Mutating a minibinder against a Solidesulfovibrio methyltransferase

The target is methyltransferase type 11 from Solidesulfovibrio, possibly a single domain of it.

Target sequence: MDDSHKRWQAVREIALDIPAVQLGPYISQSLLKDPKHLLFSLSRYKSAARLLPIDRSARVLELGCSEGLGTLLLAQHAASVLGVDFDAKAIAQAQAFQRSPFAPTFQCADFIGKNFGVFDAVISMDVIEHIEKRHEHAYMETIVDNMDSTGMCIVGTPNITASPYASPASALGHVNLFSAERLYDLLHQYFHNVIVFGMNDEVLHTGFYAMCHYIIVAGFHKK

Starting minibinder: MFLEKVKKAYERFLKSDQSPDESYNTMKELEKIADEHVKNGGEFTKEDFDVGSEIFKFLHSYL

Predicted complex (target, then binder):
Amino acid sequence: MDDSHKRWQAVREIALDIPAVQLGPYISQSLLKDPKHLLFSLSRYKSAARLLPIDRSARVLELGCSEGLGTLLLAQHAASVLGVDFDAKAIAQAQAFQRSPFAPTFQCADFIGKNFGVFDAVISMDVIEHIEKRHEHAYMETIVDNMDSTGMCIVGTPNITASPYASPASALGHVNLFSAERLYDLLHQYFHNVIVFGMNDEVLHTGFYAMCHYIIVAGFHKK
Amino acid sequence: MFLEKVKKAYERFLKSDQSPDESYNTMKELEKIADEHVKNGGEFTKEDFDVGSEIFKFLHSYL
């Protein structure tokens, strides 16, 4: 074995110090069929994480964590993250990420009306569009009841103007579509300060809400 | 017609000094064009989204 092979073997031993993880079916579909969309989805989580305290002091609750890939990114920017989802199979897959040094935790629960503790931030991405309009306030009360009075809320959802171009699977689940204005108005019923961002693919911005792909709204100073 | 307005605004930017200020002003112009389209009951085609989003992202990269 020549020196380049020996050197590469040493690199592998240093770089591969954590056992491989098996990805869940939803992450696997995204990775193999639409890797660009997986990048964009993770970019939404990167954007949400950037709103957390820079000193990584926040206790974070994520409502609707699915298989936990985004939860893992949030955990890198927080003191702790608890991900909650009603899908037991998704939560079982998410448990693999607890091996990370950032060690997110997960719980299988239908979270509407439930208390998981008092958190500095409550984050819910890609959930509200699946909540029937008559249940919007129960969803928002769940968020508010799980957060400290000085905490923040972050809600992300696809823009209504982009909905005709959603995949067939996504379109089936979308029962409550939002514009930036409507999501702002909903959060403003619960928070004194509300900030709206748009995203086009991986780019986080302000303005241009009529033609953004994704909306992120942050609420502060709960009423 | 939506894309014609967007492309005209973008061409004005390309003929400008392409400064961060000109990029910001063009981005605000795109915002007004898109808002007016929706206000007038217009919908966006897939091409509208694809082209409009790419131009907006490119302008944003100047900031």

The binder has 63 residues, so any higher residue number below belongs to the target. All structures and changes in binding come from computation, not experiment.

The starting design lays helix 3 across the target. K46 and F49 meet Y165, F56 rests against H205 and F208, and H60 touches V203. S53 hydrogen-bonds to N200, and K57 forms a salt bridge with D201. From helix 2, L30 and E31 reach F208, while F2 in helix 1 and F44 in the loop before helix 3 both contact M211.

1. Problem: What happens with L30M in helix 2 and F56I in helix 3? Solution: The variant is predicted to bind worse than the start and is dropped. M30 keeps leucine's contact with F208. I56 also touches F208 but loses H205, and S53 replaces K57 in packing against N200. A shorter, branched side chain may cover this surface less well than a ring, though neither mutation is tested alone.

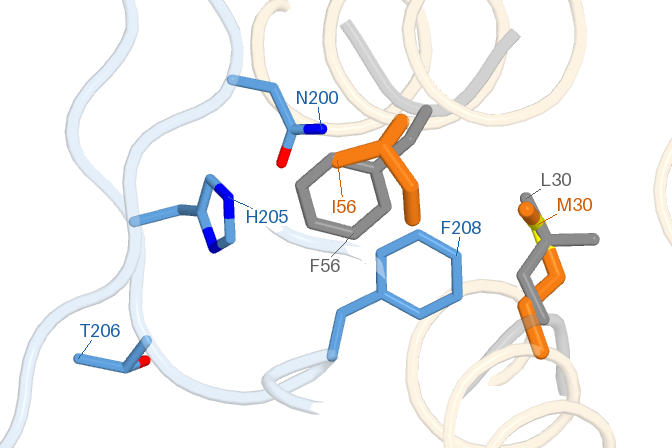
F56I and L30M near N200, H205 and F208, with old side chains gray, new ones orange and target residues blue. Only one of the repeated predictions is pictured each time, with dashes for its possible hydrogen bonds; the description keeps to bonds found in a majority of the models.

2. Problem: How do T45V in the loop and K46W in helix 3 fare? Solution: Predicted binding is much weaker, so the starting design stays. V45 loses threonine's faint contact with Y165. W46 still lies against Y165, but the backbone hydrogen bond is gone, and F44 leaves A210. Together the mutations may shift the loop.

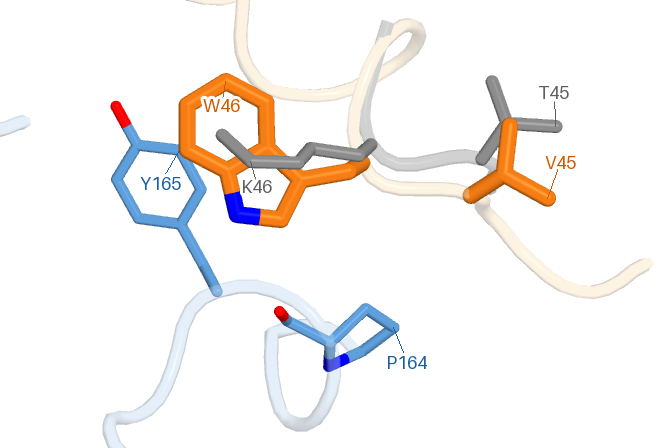
K46W and T45V beside target P164 and Y165.

3. Problem: What follows from A34I in helix 2 and G52A in helix 3? Solution: This variant is expected to be a far weaker binder and is set aside. Both positions previously only grazed the target. Now I34 meets F208 and M211, and A52 meets M211, but E31 loses G207 and F208, and F44 loses A210. The added bulk may push these neighbours off the target.

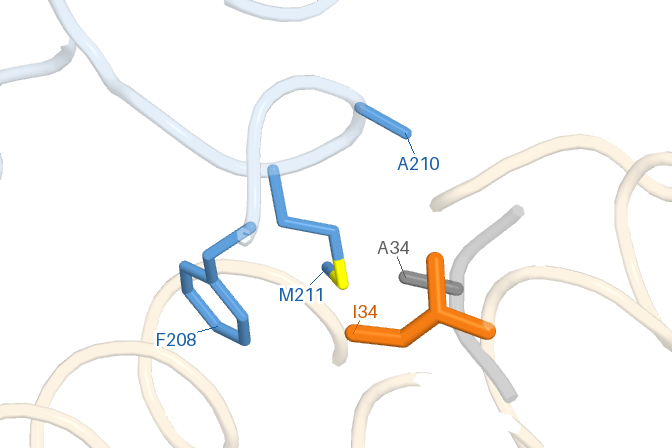
A34I with target F208, A210 and M211.

4. Problem: What do F49M and G52T, both in helix 3, do? Solution: Predicted binding is improved, and this becomes the best design so far. M49 retains A162, Y165 and M211 while giving up T161 and H213. T52 sits against F208 and M211, which glycine hardly reached, so it plausibly fills a gap. S53 gains a hydrogen bond to H213, while K46 loses its backbone bond to Y165.

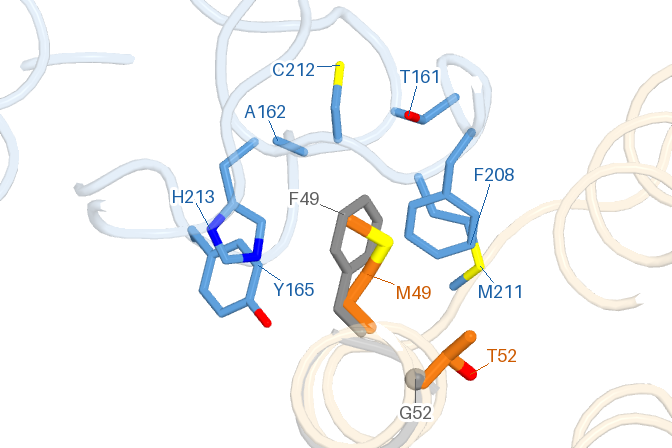
F49M and G52T among target Y165, F208, M211 and H213.

5. Problem: How does that design respond to F44M in the loop and F56W in helix 3? Solution: It is predicted to bind far worse, and neither mutation is kept. M44 holds T161 and M211 but loses A210. W56 has the same partners as phenylalanine, yet S53 loses its bond to H213, and K57 no longer packs against N200 or D201. Either poorer loop packing or crowding by tryptophan could be responsible.

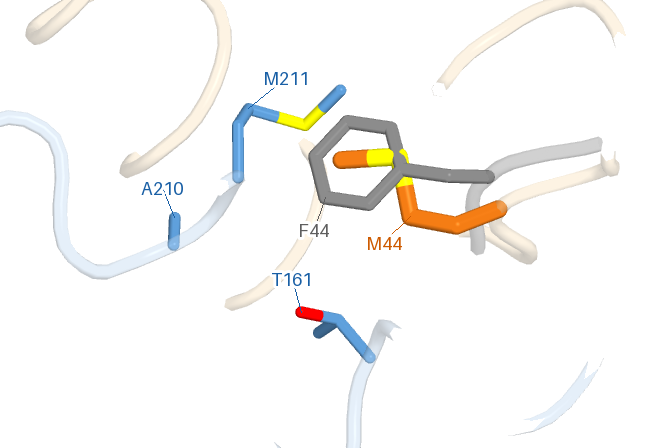
F44M beside target T161, A210 and M211.

6. Problem: What if F44M is paired with D35Y in helix 2? Solution: The pair is predicted to be very harmful and is discarded. Beforehand, D35 skims A210, and F44 covers T161, A210 and M211. The variant cannot be placed reliably on the target, so its contacts are unknown. Both F44M variants fare badly, which suggests, without proving, that the ring matters.

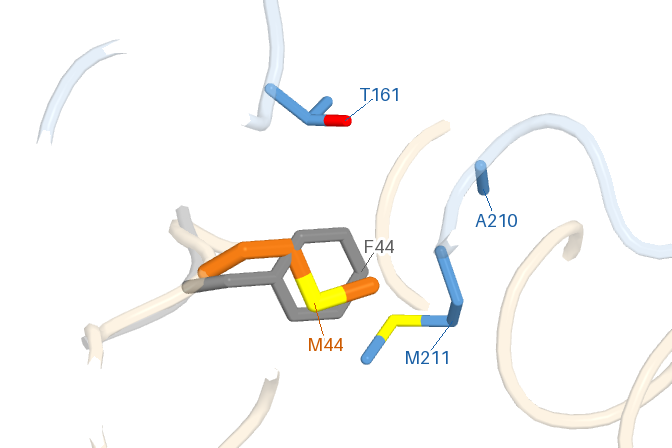
F44M with target T161, A210 and M211.

7. Problem: What comes of S23A in helix 2 and the reversal M49F in helix 3? Solution: Predicted binding is essentially unchanged, and the best design so far stands. Position 23 has no lasting target contact either way. F49 recovers T161 and H213, while S53 loses its bond to H213. With T52 present, either side chain seems acceptable at 49.

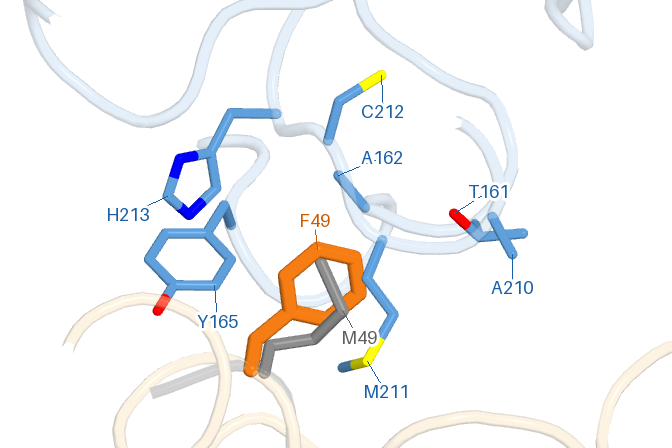
M49F among target T161, Y165, M211 and H213.

8. Problem: How do E31Y and D35L in helix 2 affect the design? Solution: Predicted binding is sharply reduced, so both are dropped. E31 originally lies against G207 and F208, and D35 brushes A210. No dependable arrangement emerges for the variant, so contacts cannot explain the cost of exchanging these acids for more hydrophobic residues.

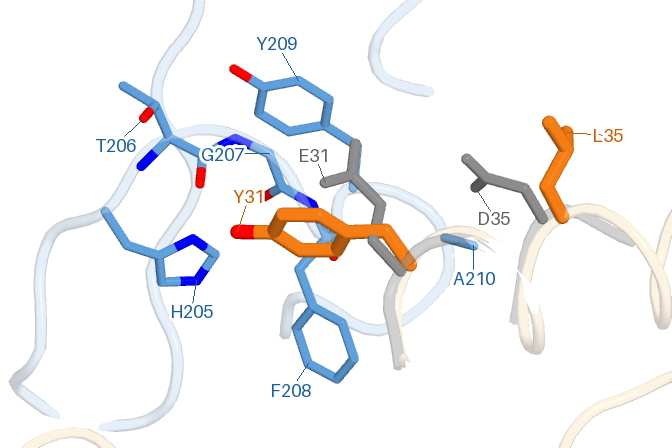
E31Y and D35L, overlaid on the earlier design's pose, near target G207, F208 and A210.

9. Problem: What is the effect of F2H in helix 1 and F56L in helix 3? Solution: A much weaker binder is expected, and the variant is not kept. H2 still touches M211, and L56 keeps H205 and F208 while adding N200. However, K57 loses N200, and S53 loses its bond to H213. Polar histidine may suit the methionine poorly, or leucine may not match the ring's flat face.

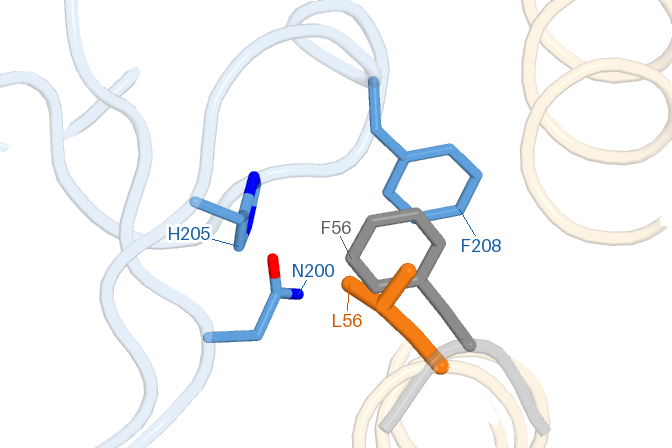
F56L near target N200, H205 and F208.

10. Problem: What happens with P20I and V38L in helix 2? Solution: The variant is predicted to bind better and becomes the best design so far. Position 20 makes no stable target contact before or after. V38 only just reached A210, whereas the longer leucine settles against both A210 and T161. This added packing is a likely cause, although P20I could act through the binder's fold.

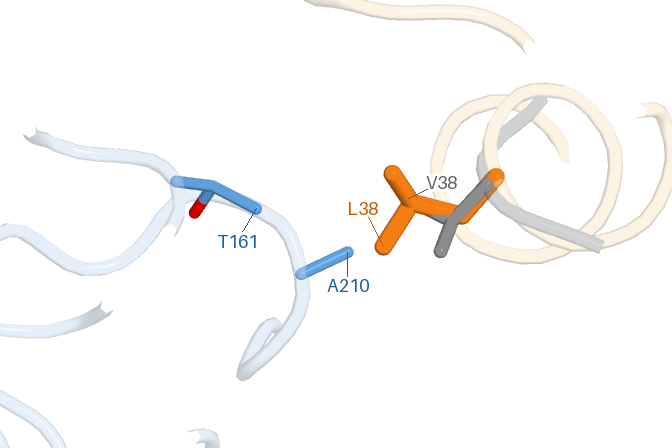
V38L beside target T161 and A210.

11. Problem: How do N25D and K28Y in helix 2 fare? Solution: They are predicted to be harmless, but bring no clear gain and are not retained. Neither position engages the target in either design, which probably explains why the shift in charge matters little.

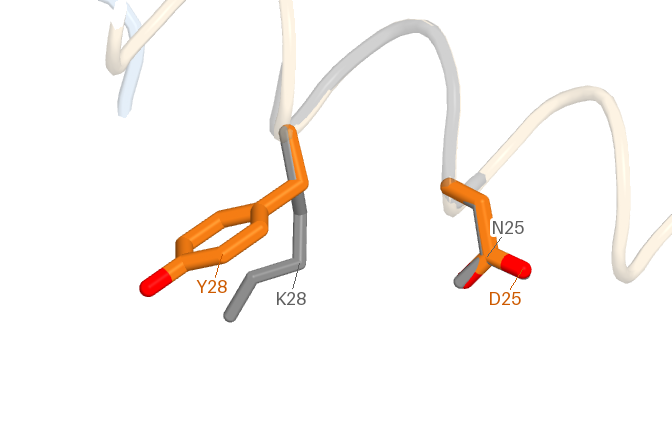
N25D and K28Y, with no target residue close enough to draw.

12. Problem: What do E31D in helix 2 and M49L in helix 3 do? Solution: Predicted binding is weaker, so E31 and M49 stay. D31 keeps touching F208 and gains a hydrogen bond to its backbone, but loses G207. L49 trades A162 for P164 while keeping Y165 and M211. The shorter acid or the branched leucine may fit less well, despite the new bond.

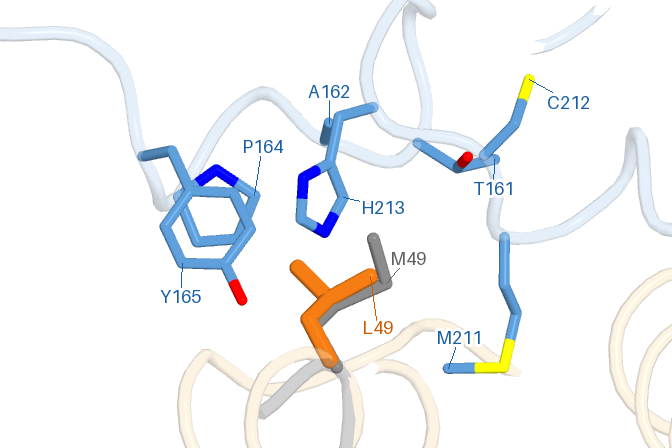
M49L among target A162, P164, Y165 and M211.

13. Problem: What follows from Y10F in helix 1 and Y24L in helix 2? Solution: The variant is predicted to bind about as well as the best design so far, which stays. Neither site contacts the target consistently, before or after. E31 gains a hydrogen bond to the F208 backbone, with no evident benefit.

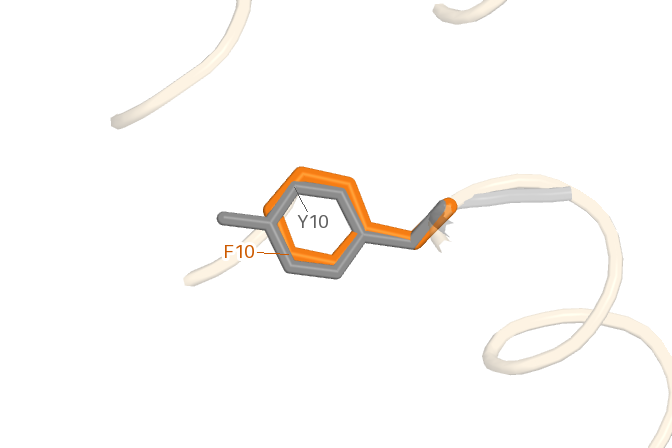
Y10F, with no target residue near enough to show.

14. Problem: What about E43A in the loop and L59V in helix 3? Solution: Predicted binding is about unchanged, and neither is carried forward. Although both positions adjoin interface residues, neither the old nor the new side chains hold a contact with the target.

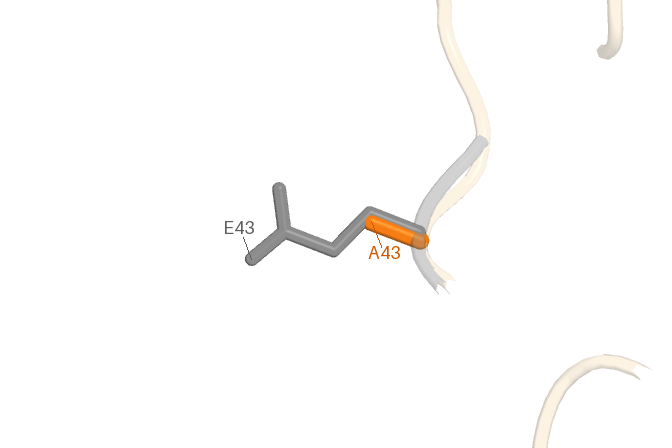
E43A, with no target residue within drawing range.

15. Problem: How does the design respond to A34G in helix 2 and Y62K in helix 3? Solution: It is expected to be a stronger binder and becomes the best design so far. A34 rested on M211, whereas G34 merely grazes A210, and L30 regains a contact with F208 seen at the start. Less bulk may let helix 2 settle, consistent with variant 3. Position 62 stays off the interface, but Y62K may contribute indirectly.

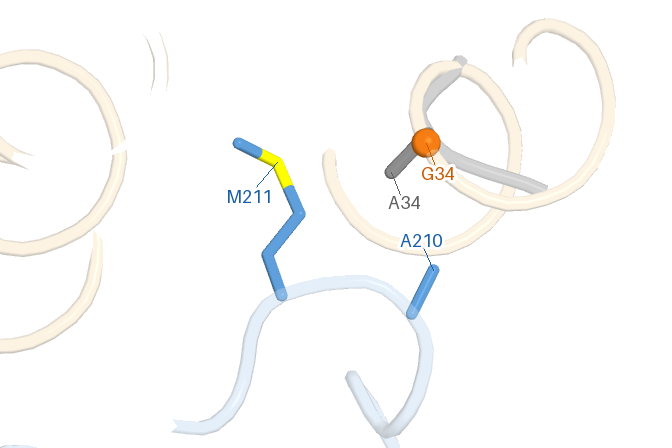
A34G beside target A210 and M211.

16. Problem: What results from the reversals M49F and T52G in helix 3? Solution: Predicted binding is greatly reduced, and both are rejected. F49 regains T161 and H213, and K46 its backbone bond to Y165. However, G52 loses M211 and scarcely reaches F208, D50 stops packing against Y165, and S53 loses its bond to H213. Since M49F is tolerated in variant 7, removing threonine is the likelier cause.

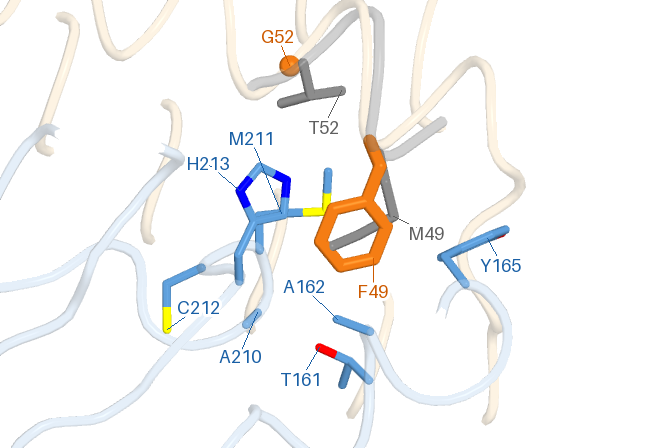
M49F and T52G among target T161, Y165, M211 and H213.

The best design overall is variant 15, carrying P20I, A34G, V38L, F49M, G52T and Y62K. It is predicted to bind far better than the start, and its interface is modelled with confidence.

Final sequence: MFLEKVKKAYERFLKSDQSIDESYNTMKELEKIGDEHLKNGGEFTKEDMDVTSEIFKFLHSKL

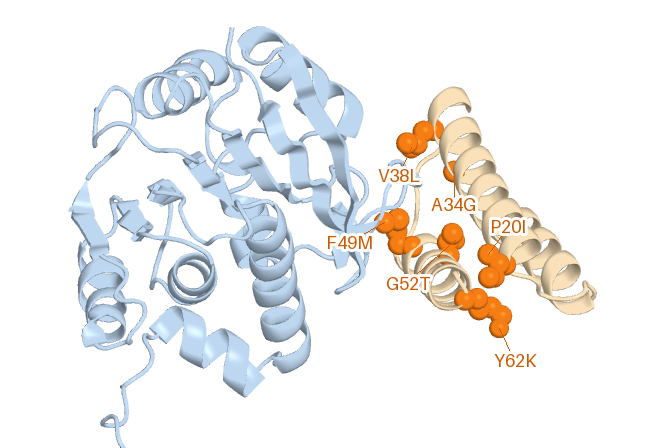
The final complex, with the target pale blue, the binder pale orange and side chains that differ from the start as orange spheres.

The predictions favor a binder that closely covers the target's hydrophobic F208, A210 and M211 and extends to T161 and Y165. The preferred designs have threonine at 52, leucine at 38, methionine or phenylalanine at 49, and phenylalanine at 2, 44 and 56. L30 and E31 lie against F208, with a very small residue at 34. Polar contacts complete the interface, with D50 bonding to Y165, S53 to N200 and H213, and K57 to D201, though these positions are never mutated.

Because the mutations come in pairs, individual preferences remain inferences. The predictions argue against glycine at 52, bulk at 34, replacing the phenylalanines at 2, 44 and 56, and the hydrophobic pairs tried at 31 and 35 or at 45 and 46. They favor filling gaps in ways that leave the neighbouring packing largely intact.